Interviewer: The target is a DNA-binding protein from Bacillota, and this sequence may be only one domain of it: MQKIKVCNSLAKIRKSKGYTQIQLSELTGISQQYISSVERGIIVPTIQRAIQLAEVLGECYGNIFYKCIKG
The starting binder is a nanobody of 125 residues, numbered straight along the chain: QVQLVETGGGLVQAGGSLRLSCAASGRTISTYWMAWFRQAPGTEREFVALITWGGNAAYADSVKGRFVISRDNDKNMAYLQMNSLKSEDTAIYYCGAIRGGLGPSPFSPSRYSYWGQGTQVTVSS

Structure prediction before any mutation:
């Protein structure tokens, strides 16, 4: 079975919306360390965490987290 | 459509406390983010505090540790507890509400669709 790799634009979208990692952490209740790890691709967030991040950023979660095409 | 009314403003000496209330009507606030902004004469409306519908809060650096935002969805109210007040806290305080979802930064007043008429807070030295 082929694994699906998840890519993200979290850092790009967060910065474009004017959030620091600390502000995003405060508003989501997700630790800054978790957010940093997600942005660096070290971890893939749970669906719940992905929705929380998207809600605070005012963005569809599929624009932030998506299937990598080649990678 | 949400109507918002701020109360609780007044004159207070520096170091004192006030609690602002924001009464909402028309719709329940349970699915709204609630925020407080303030505006001193000759300035733009500036962010003070924000509380998500889930209860997480963020504050402007100038008020961190002194102000506490809260909400009571059963009473359809949001609150701002202001402690250790300083003369620079003098302003008209506005309650705002936004629906979650797509939009610009919640720290910008342009993000908010609904505002109250404001309540004056004056901190004397």
């Amino acid at each position: 079975m082929q694994k699906i790799k998840v890519c993200n634009s979290l850092a790009k979208i967060r910065k474009s919306k004017g959030y620091t990692q600390i502000q995003l952490s405060e508003l989501t209740g997700i630790s800054q360390q978790y957010i940093s790890s997600v942005e660096r691709g070290i971890i893939v967030p749970t669906i719940q965490r992905a929705i929380q991040l998207a809600e605070v950023l005012g963005e569809c979660y599929g624009n932030i987290f998506y299937k990598c095409i080649k990678g | 459509q949400v109507q918002l009314v701020e109360t609780g403003g007044g004159l207070v000496q520096a170091g004192g406390s006030l609690r602002l209330s924001c009464a909402a009507s028309g719709r329940t606030i349970s699915t709204y983010w609630m925020a407080w902004f303030r505006q001193a004469p000759g300035t733009e409306r500036e962010f003070v505090a924000l509380i998500t519908w889930g209860g997480n809060a963020a504050y402007a650096d100038s008020v961190k540790g002194r102000f506490v935002i809260s909400r009571d969805n059963d009473k359809n109210m949001a609150y701002l507890q202001m402690n250790s007040l300083k003369s620079e806290d003098t302003a008209i305080y506005y309650c705002g509400a936004i629906r979650g979802g797509l939009g610009p930064s919640p720290f910008s007043p342009s993000r908010y669709s609904y505002w109250g008429q404001g309540t004056q807070v004056t901190v004397s030295s």
Which part of the target is in play?

Designer: A patch made of helix residues Lys17, Ile22, Gln23, Glu26, Leu27, Thr28, Glu55, Val56 and Leu57, with loop residues Gly18, Tyr19, Gly29 and Gly58. It mixes greasy surface, charge and exposed backbone. The starting binder has no confidently predicted placement there. Structures and binding verdicts alike are computed, the verdicts coming from how the modelled interfaces score, so nothing here is measured and real binding remains unknown.

Interviewer: The first trial has one swap, in the second CDR loop. Does tryptophan 53 to arginine leave binding unchanged?

Designer: Yes, predicted binding is about the same, so the starting binder remains the working design. The swap trades a large aromatic side chain for a long, positively charged one. Neither version is placed with confidence, so there are no dependable contacts to explain the result.

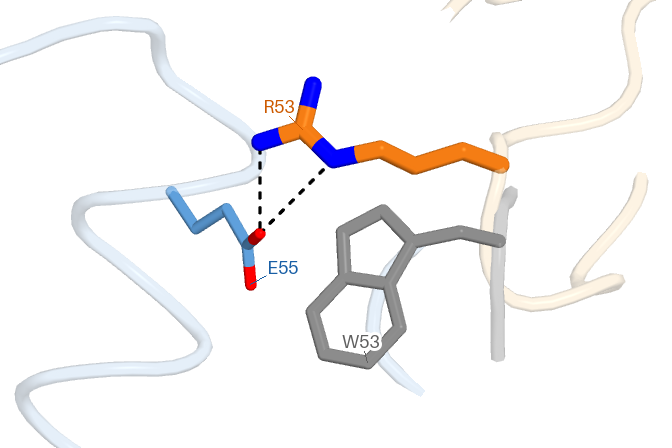
Tryptophan 53 to arginine in close-up, with the old side chain gray, the new one orange and the target's Glu55 blue. Dashes in these pictures mark polar contacts in a single prediction; the discussion ignores those that don't recur across predictions.

Interviewer: Next come three swaps together: tryptophan 33 to serine in the first CDR loop, alanine 58 to arginine in the second, and phenylalanine 107 to valine in the third. What's their effect on binding to the target?

Designer: Negative, by prediction, and the working design stays as it was. Two large aromatic side chains shrink while a small one becomes long and charged. Losing that aromatic surface may matter, but neither pose is reliable and the three swaps can't be told apart.

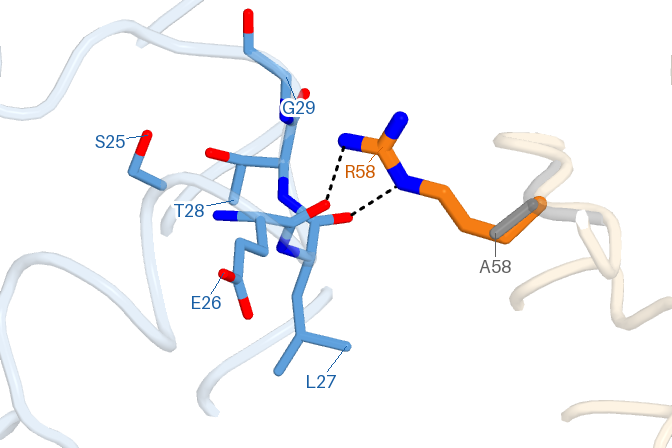
Alanine 58 to arginine, with the old binder laid onto the new pose and the target's Ser25, Glu26, Leu27, Thr28 and Gly29 drawn.

Interviewer: Would you expect phenylalanine 107 to leucine, alone in the third CDR loop, to help this binder engage the target?

Designer: No, predicted engagement seems unaffected, and the swap isn't carried forward. Leucine is smaller and lacks the ring, but it is still nonpolar, which may be why little changes. With no trustworthy pose on either side, that is a weak inference.

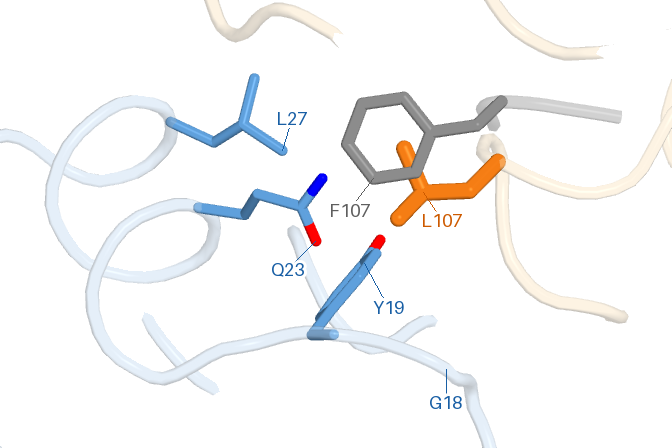
Phenylalanine 107 to leucine in close-up, with the target's Gly18, Tyr19, Gln23 and Leu27 drawn.

Interviewer: Back to position 53 in the second CDR loop. Rate tryptophan 53 to aspartate: helps, hurts, or neutral?

Designer: Helps, the predictions say, and by a clear margin, so aspartate 53 joins the working design. The binder now has a modelled placement on the patch, yet aspartate 53 itself makes no lasting contact with the target. The contacts therefore don't explain the gain.

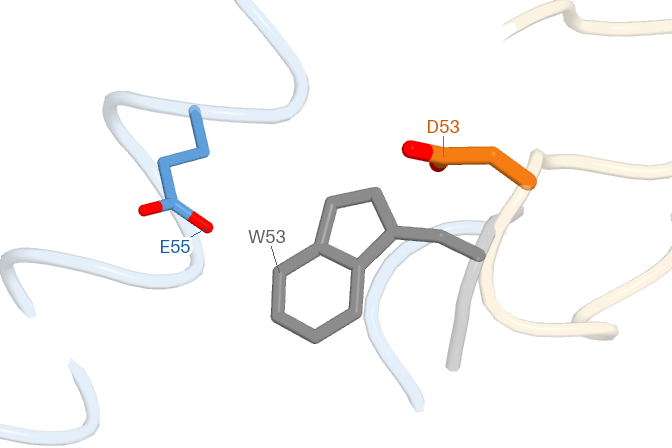
Tryptophan 53 to aspartate in close-up, with the target's Glu55 drawn.

Interviewer: Does alanine 58 to glutamate, also in the second CDR loop, leave binding unchanged?

Designer: No, predicted binding goes down sharply, and alanine 58 stays. In the working design this small side chain rests against the target's Glu26 and Leu27. With glutamate, the confident placement disappears. A likely reason is charge: the swap brings a second negative group close to Glu26.

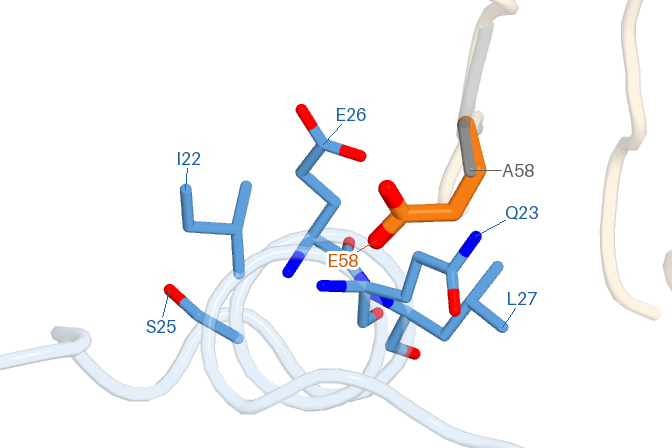
Alanine 58 to glutamate, with the variant laid onto the earlier design's pose and the target's Ile22, Gln23, Ser25, Glu26 and Leu27 drawn.

Interviewer: Another set of three: threonine 52 to tyrosine in the second CDR loop, with glycine 101 to leucine and serine 105 to asparagine in the third. What's the effect on binding?

Designer: Negative, and the predicted drop is large, so none of the three is kept. Before the swaps, threonine 52 packs against the target's Leu27, glycine 101 lightly meets Gly58, and serine 105 makes slight contact with Lys17 and Gly18. Afterward no reliable pose remains. All three new side chains are bigger, so crowding is a fair guess, but the trial can't say which one matters.

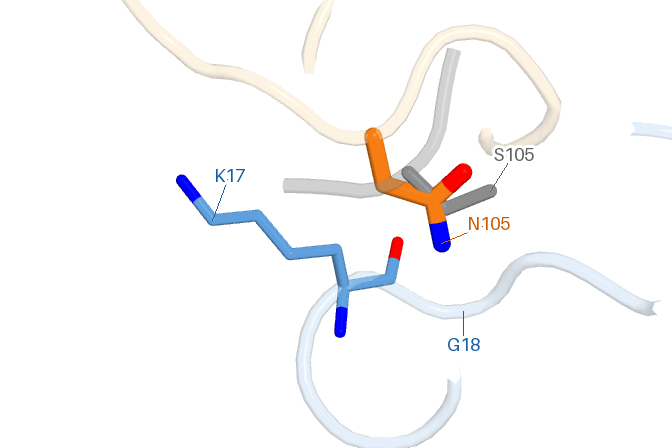
Serine 105 to asparagine, with the variant laid onto the earlier design's pose and the target's Lys17 and Gly18 drawn.

Interviewer: Would you expect threonine 52 to isoleucine, isoleucine 98 to arginine and leucine 102 to lysine, made together, to help this binder engage the target?

Designer: Yes, together they should help a great deal, according to the predictions, and all three enter the working design. In the second CDR loop, isoleucine 52 keeps the packing on the target's Leu27 and offers it a more nonpolar surface, which may contribute. In the third, arginine 98 has no stable target contact, while lysine 102 lightly touches Lys17 as well as Gly58, where leucine met only Gly58. Phenylalanine 107 gives up its packing on Leu27. The credit can't be divided among the swaps.

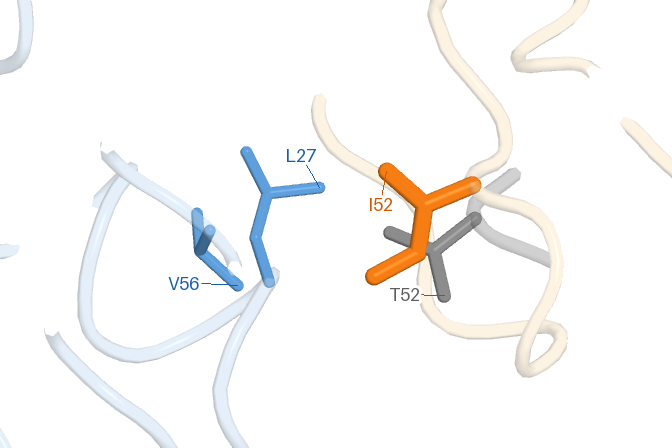
Threonine 52 to isoleucine in close-up, with the target's Leu27 and Val56 drawn.

Interviewer: Rate threonine 28 to serine, in the binder's first CDR loop: helps, hurts, or neutral?

Designer: Neutral, by prediction, so threonine 28 stays. Neither side chain has a lasting contact with the target, and the swap only removes a methyl group from a small polar residue. A flat result fits that.

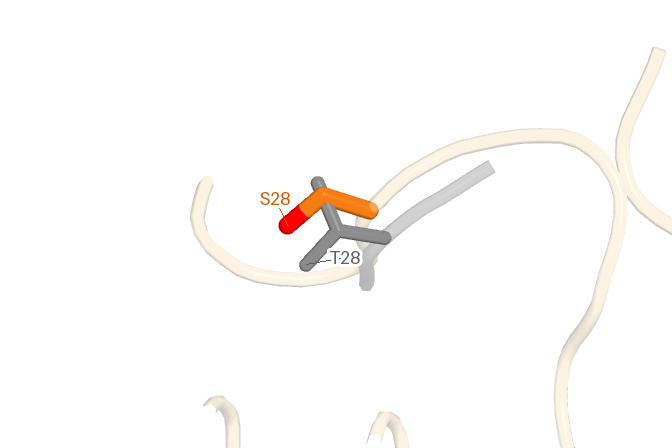
Threonine 28 to serine in close-up, with no target residue close enough to be drawn.

Interviewer: Does phenylalanine 107 to tyrosine leave binding unchanged?

Designer: No, predicted binding goes down, and phenylalanine stays. Phenylalanine 107 packs on the target's Gly18, Tyr19 and Gln23; tyrosine keeps the last two but loses Gly18. Nearby, glycine 103 loses its backbone hydrogen bond to Lys17. Serine 105 trades a side-chain hydrogen bond to Lys17's backbone for a backbone-to-backbone one and gains packing on Tyr19, while alanine 58 gains packing on Glu26. The added hydroxyl makes the ring more polar, which probably suits this spot less well.

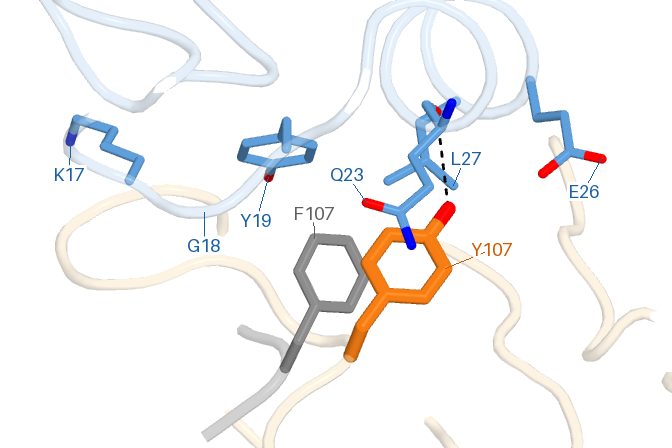
Phenylalanine 107 to tyrosine in close-up, with the target's Lys17, Gly18, Tyr19, Gln23, Glu26 and Leu27 drawn.

Interviewer: What's the effect of lysine 102 to proline, in the third CDR loop?

Designer: Negative, with a large predicted loss, so lysine 102 stays. Lysine lightly touches the target's Lys17 and Gly58, and proline keeps only the touch on Gly58. Proline is shorter and uncharged, so reach may be part of it, but such slight contacts don't account for so big a drop.

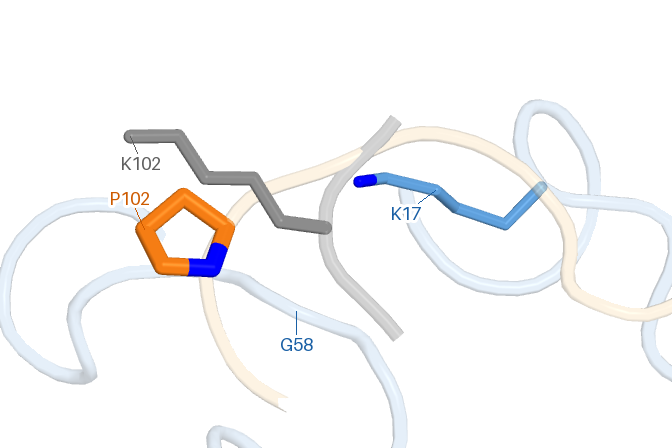
Lysine 102 to proline in close-up, with the target's Lys17 and Gly58 drawn.

Interviewer: Would you expect leucine 50 to valine and asparagine 56 to glutamate, both in the second CDR loop, plus phenylalanine 107 to tyrosine in the third, to help this binder engage the target?

Designer: No, the predictions say they should hinder engagement severely, and none is adopted. Leucine 50 packs on the target's Leu27. Asparagine 56 packs there too, and its side chain hydrogen-bonds to Leu27's backbone. Phenylalanine 107 covers Gly18, Tyr19 and Gln23. With all three swapped, the confident pose is gone. Tyrosine 107 alone is predicted to do less harm, so the other two probably add to it, though their shares can't be separated.

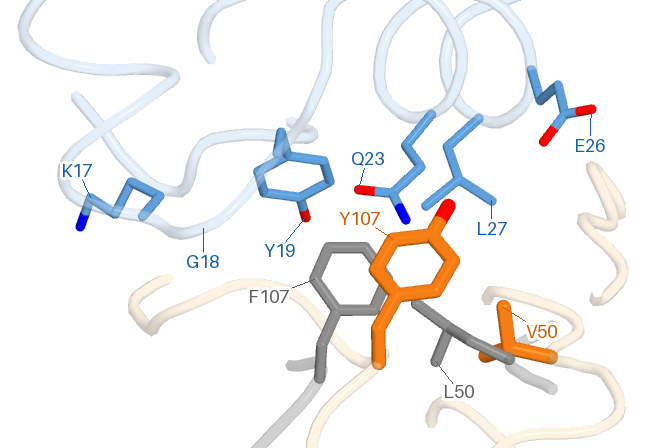
Phenylalanine 107 to tyrosine and leucine 50 to valine in close-up, with the target's Lys17, Gly18, Tyr19, Gln23, Glu26 and Leu27 drawn.

Interviewer: Rate phenylalanine 107 to histidine: helps, hurts, or neutral?

Designer: Hurts, and badly, in the predictions; phenylalanine remains. Its packing on the target's Gly18, Tyr19 and Gln23 gives way to no reliable placement at all. Histidine is still aromatic but smaller and far more polar, so a ring alone seems not to be enough here.

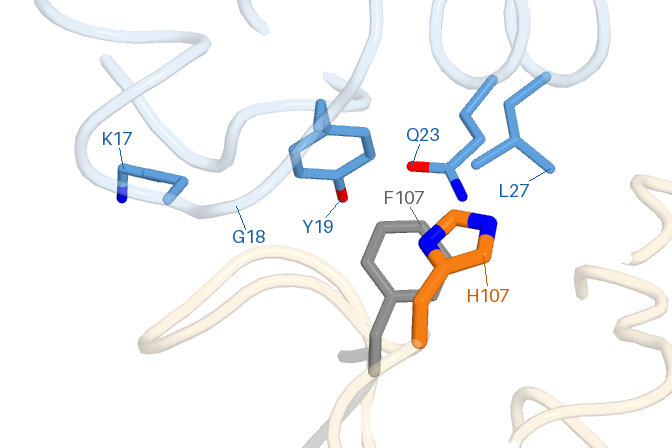
Phenylalanine 107 to histidine in close-up, with the target's Lys17, Gly18, Tyr19, Gln23 and Leu27 drawn.

Interviewer: Does lysine 102 to isoleucine leave binding unchanged?

Designer: No, predicted binding falls steeply, and lysine 102 is kept. The light touches on the target's Lys17 and Gly58 are no longer steady. Like proline, isoleucine lacks lysine's length and charge, so one or both may matter. The contacts still look too slight to explain the size of the loss.

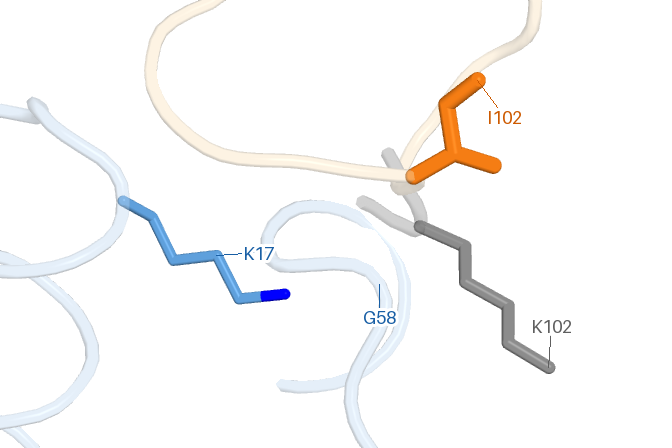
Lysine 102 to isoleucine in close-up, with the target's Lys17 and Gly58 drawn.

Interviewer: What's the effect of leucine 50 to arginine, in the second CDR loop?

Designer: Negative, again with a large predicted drop, so leucine 50 stays. Leucine packs on the target's Leu27, one nonpolar side chain against another. Arginine puts a charge where that greasy contact was, a likely reason that no confident pose survives.

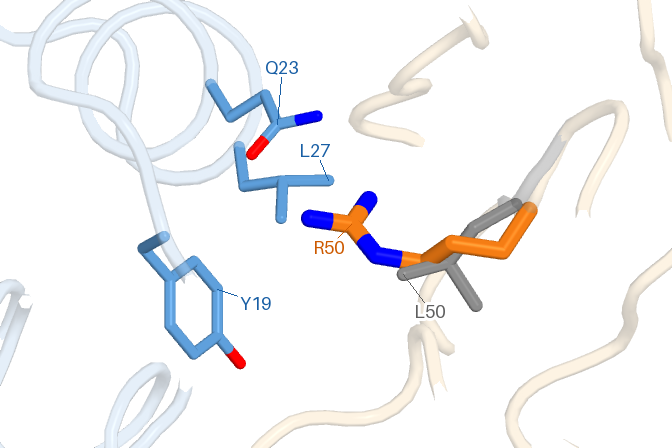
Leucine 50 to arginine, with the variant laid onto the earlier design's pose and the target's Tyr19, Gln23 and Leu27 drawn.

Interviewer: Would you expect arginine 111 to glycine, late in the third CDR loop, to help this binder engage the target?

Designer: Yes, it should help by a clear margin, the predictions indicate, and glycine 111 joins the working design. Neither arginine nor glycine holds a lasting contact with the target, so the contacts leave this gain unexplained.

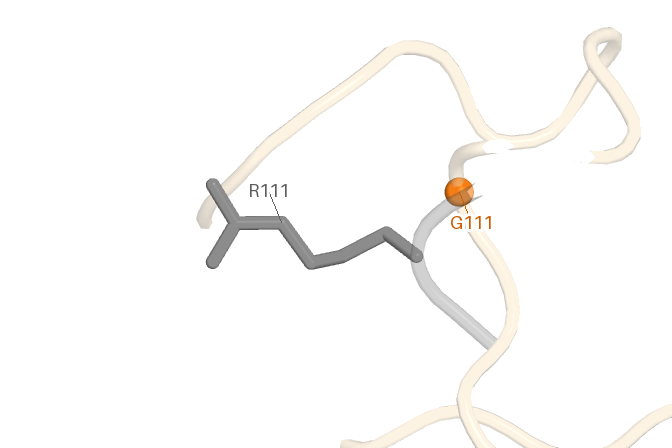
Arginine 111 to glycine in close-up, with no target residue close enough to be drawn.

Interviewer: Rate threonine 28 to serine and methionine 34 to leucine, in the first CDR loop, together with serine 113 to aspartate in the third: helps, hurts, or neutral?

Designer: Neutral, as predicted binding stays about level, and the working design is unchanged. None of the three positions has a stable target contact before or after, which fits the flat result.

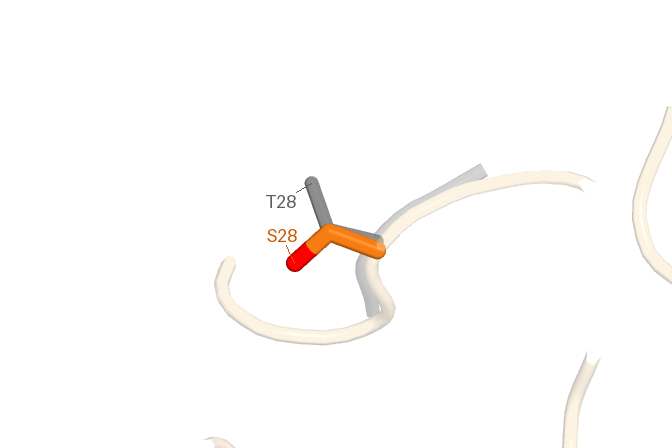
Threonine 28 to serine in close-up, with no target residue close enough to be drawn.

Interviewer: So which design is the overall best?

Designer: The one carrying aspartate 53, isoleucine 52, arginine 98, lysine 102 and glycine 111. It is predicted to bind far better than the start, through a confidently modelled interface: QVQLVETGGGLVQAGGSLRLSCAASGRTISTYWMAWFRQAPGTEREFVALIIDGGNAAYADSVKGRFVISRDNDKNMAYLQMNSLKSEDTAIYYCGARRGGKGPSPFSPSGYSYWGQGTQVTVSS

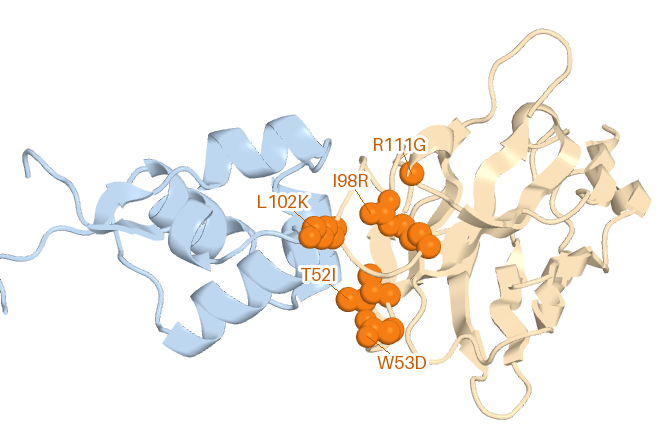
The whole final complex, with the target pale blue, the binder pale orange and the side chains that differ from the start shown as orange spheres.

Interviewer: What does this target want from a binder?

Designer: The predictions favor a nonpolar cluster over the target's Leu27. Leucine 50 and isoleucine 52 pack there, and so does a small alanine 58. Arginine at 50 and glutamate at 58 are each predicted to be very damaging. Asparagine 56 also belongs here, packing on Leu27 and hydrogen-bonding to its backbone; glutamate there was tried only in company. Beside the cluster, tryptophan 33 packs on Val56, and lysine 64, in the framework, forms a salt bridge with Glu26.

Interviewer: And the third CDR loop?

Designer: Phenylalanine 107 should stay a nonpolar ring against Gly18, Tyr19 and Gln23, since tyrosine and histidine both look worse. Leucine came out level, but only before there was a confident pose. Proline 106 adds packing on Tyr19. Glycines 101 and 103 reach Lys17 through backbone hydrogen bonds, and serine 105 uses its side chain to bond to Lys17's backbone, so small residues suit the modelled loop, though bulk at 101 and 105 was tested only in a group. Lysine 102 is favored over proline or isoleucine for reasons its light contacts don't settle. Aspartate 53 and glycine 111 are also favored, without a contact to explain either. Above all, avoid putting charge against Leu27, more negative charge beside Glu26, or extra polarity at position 107.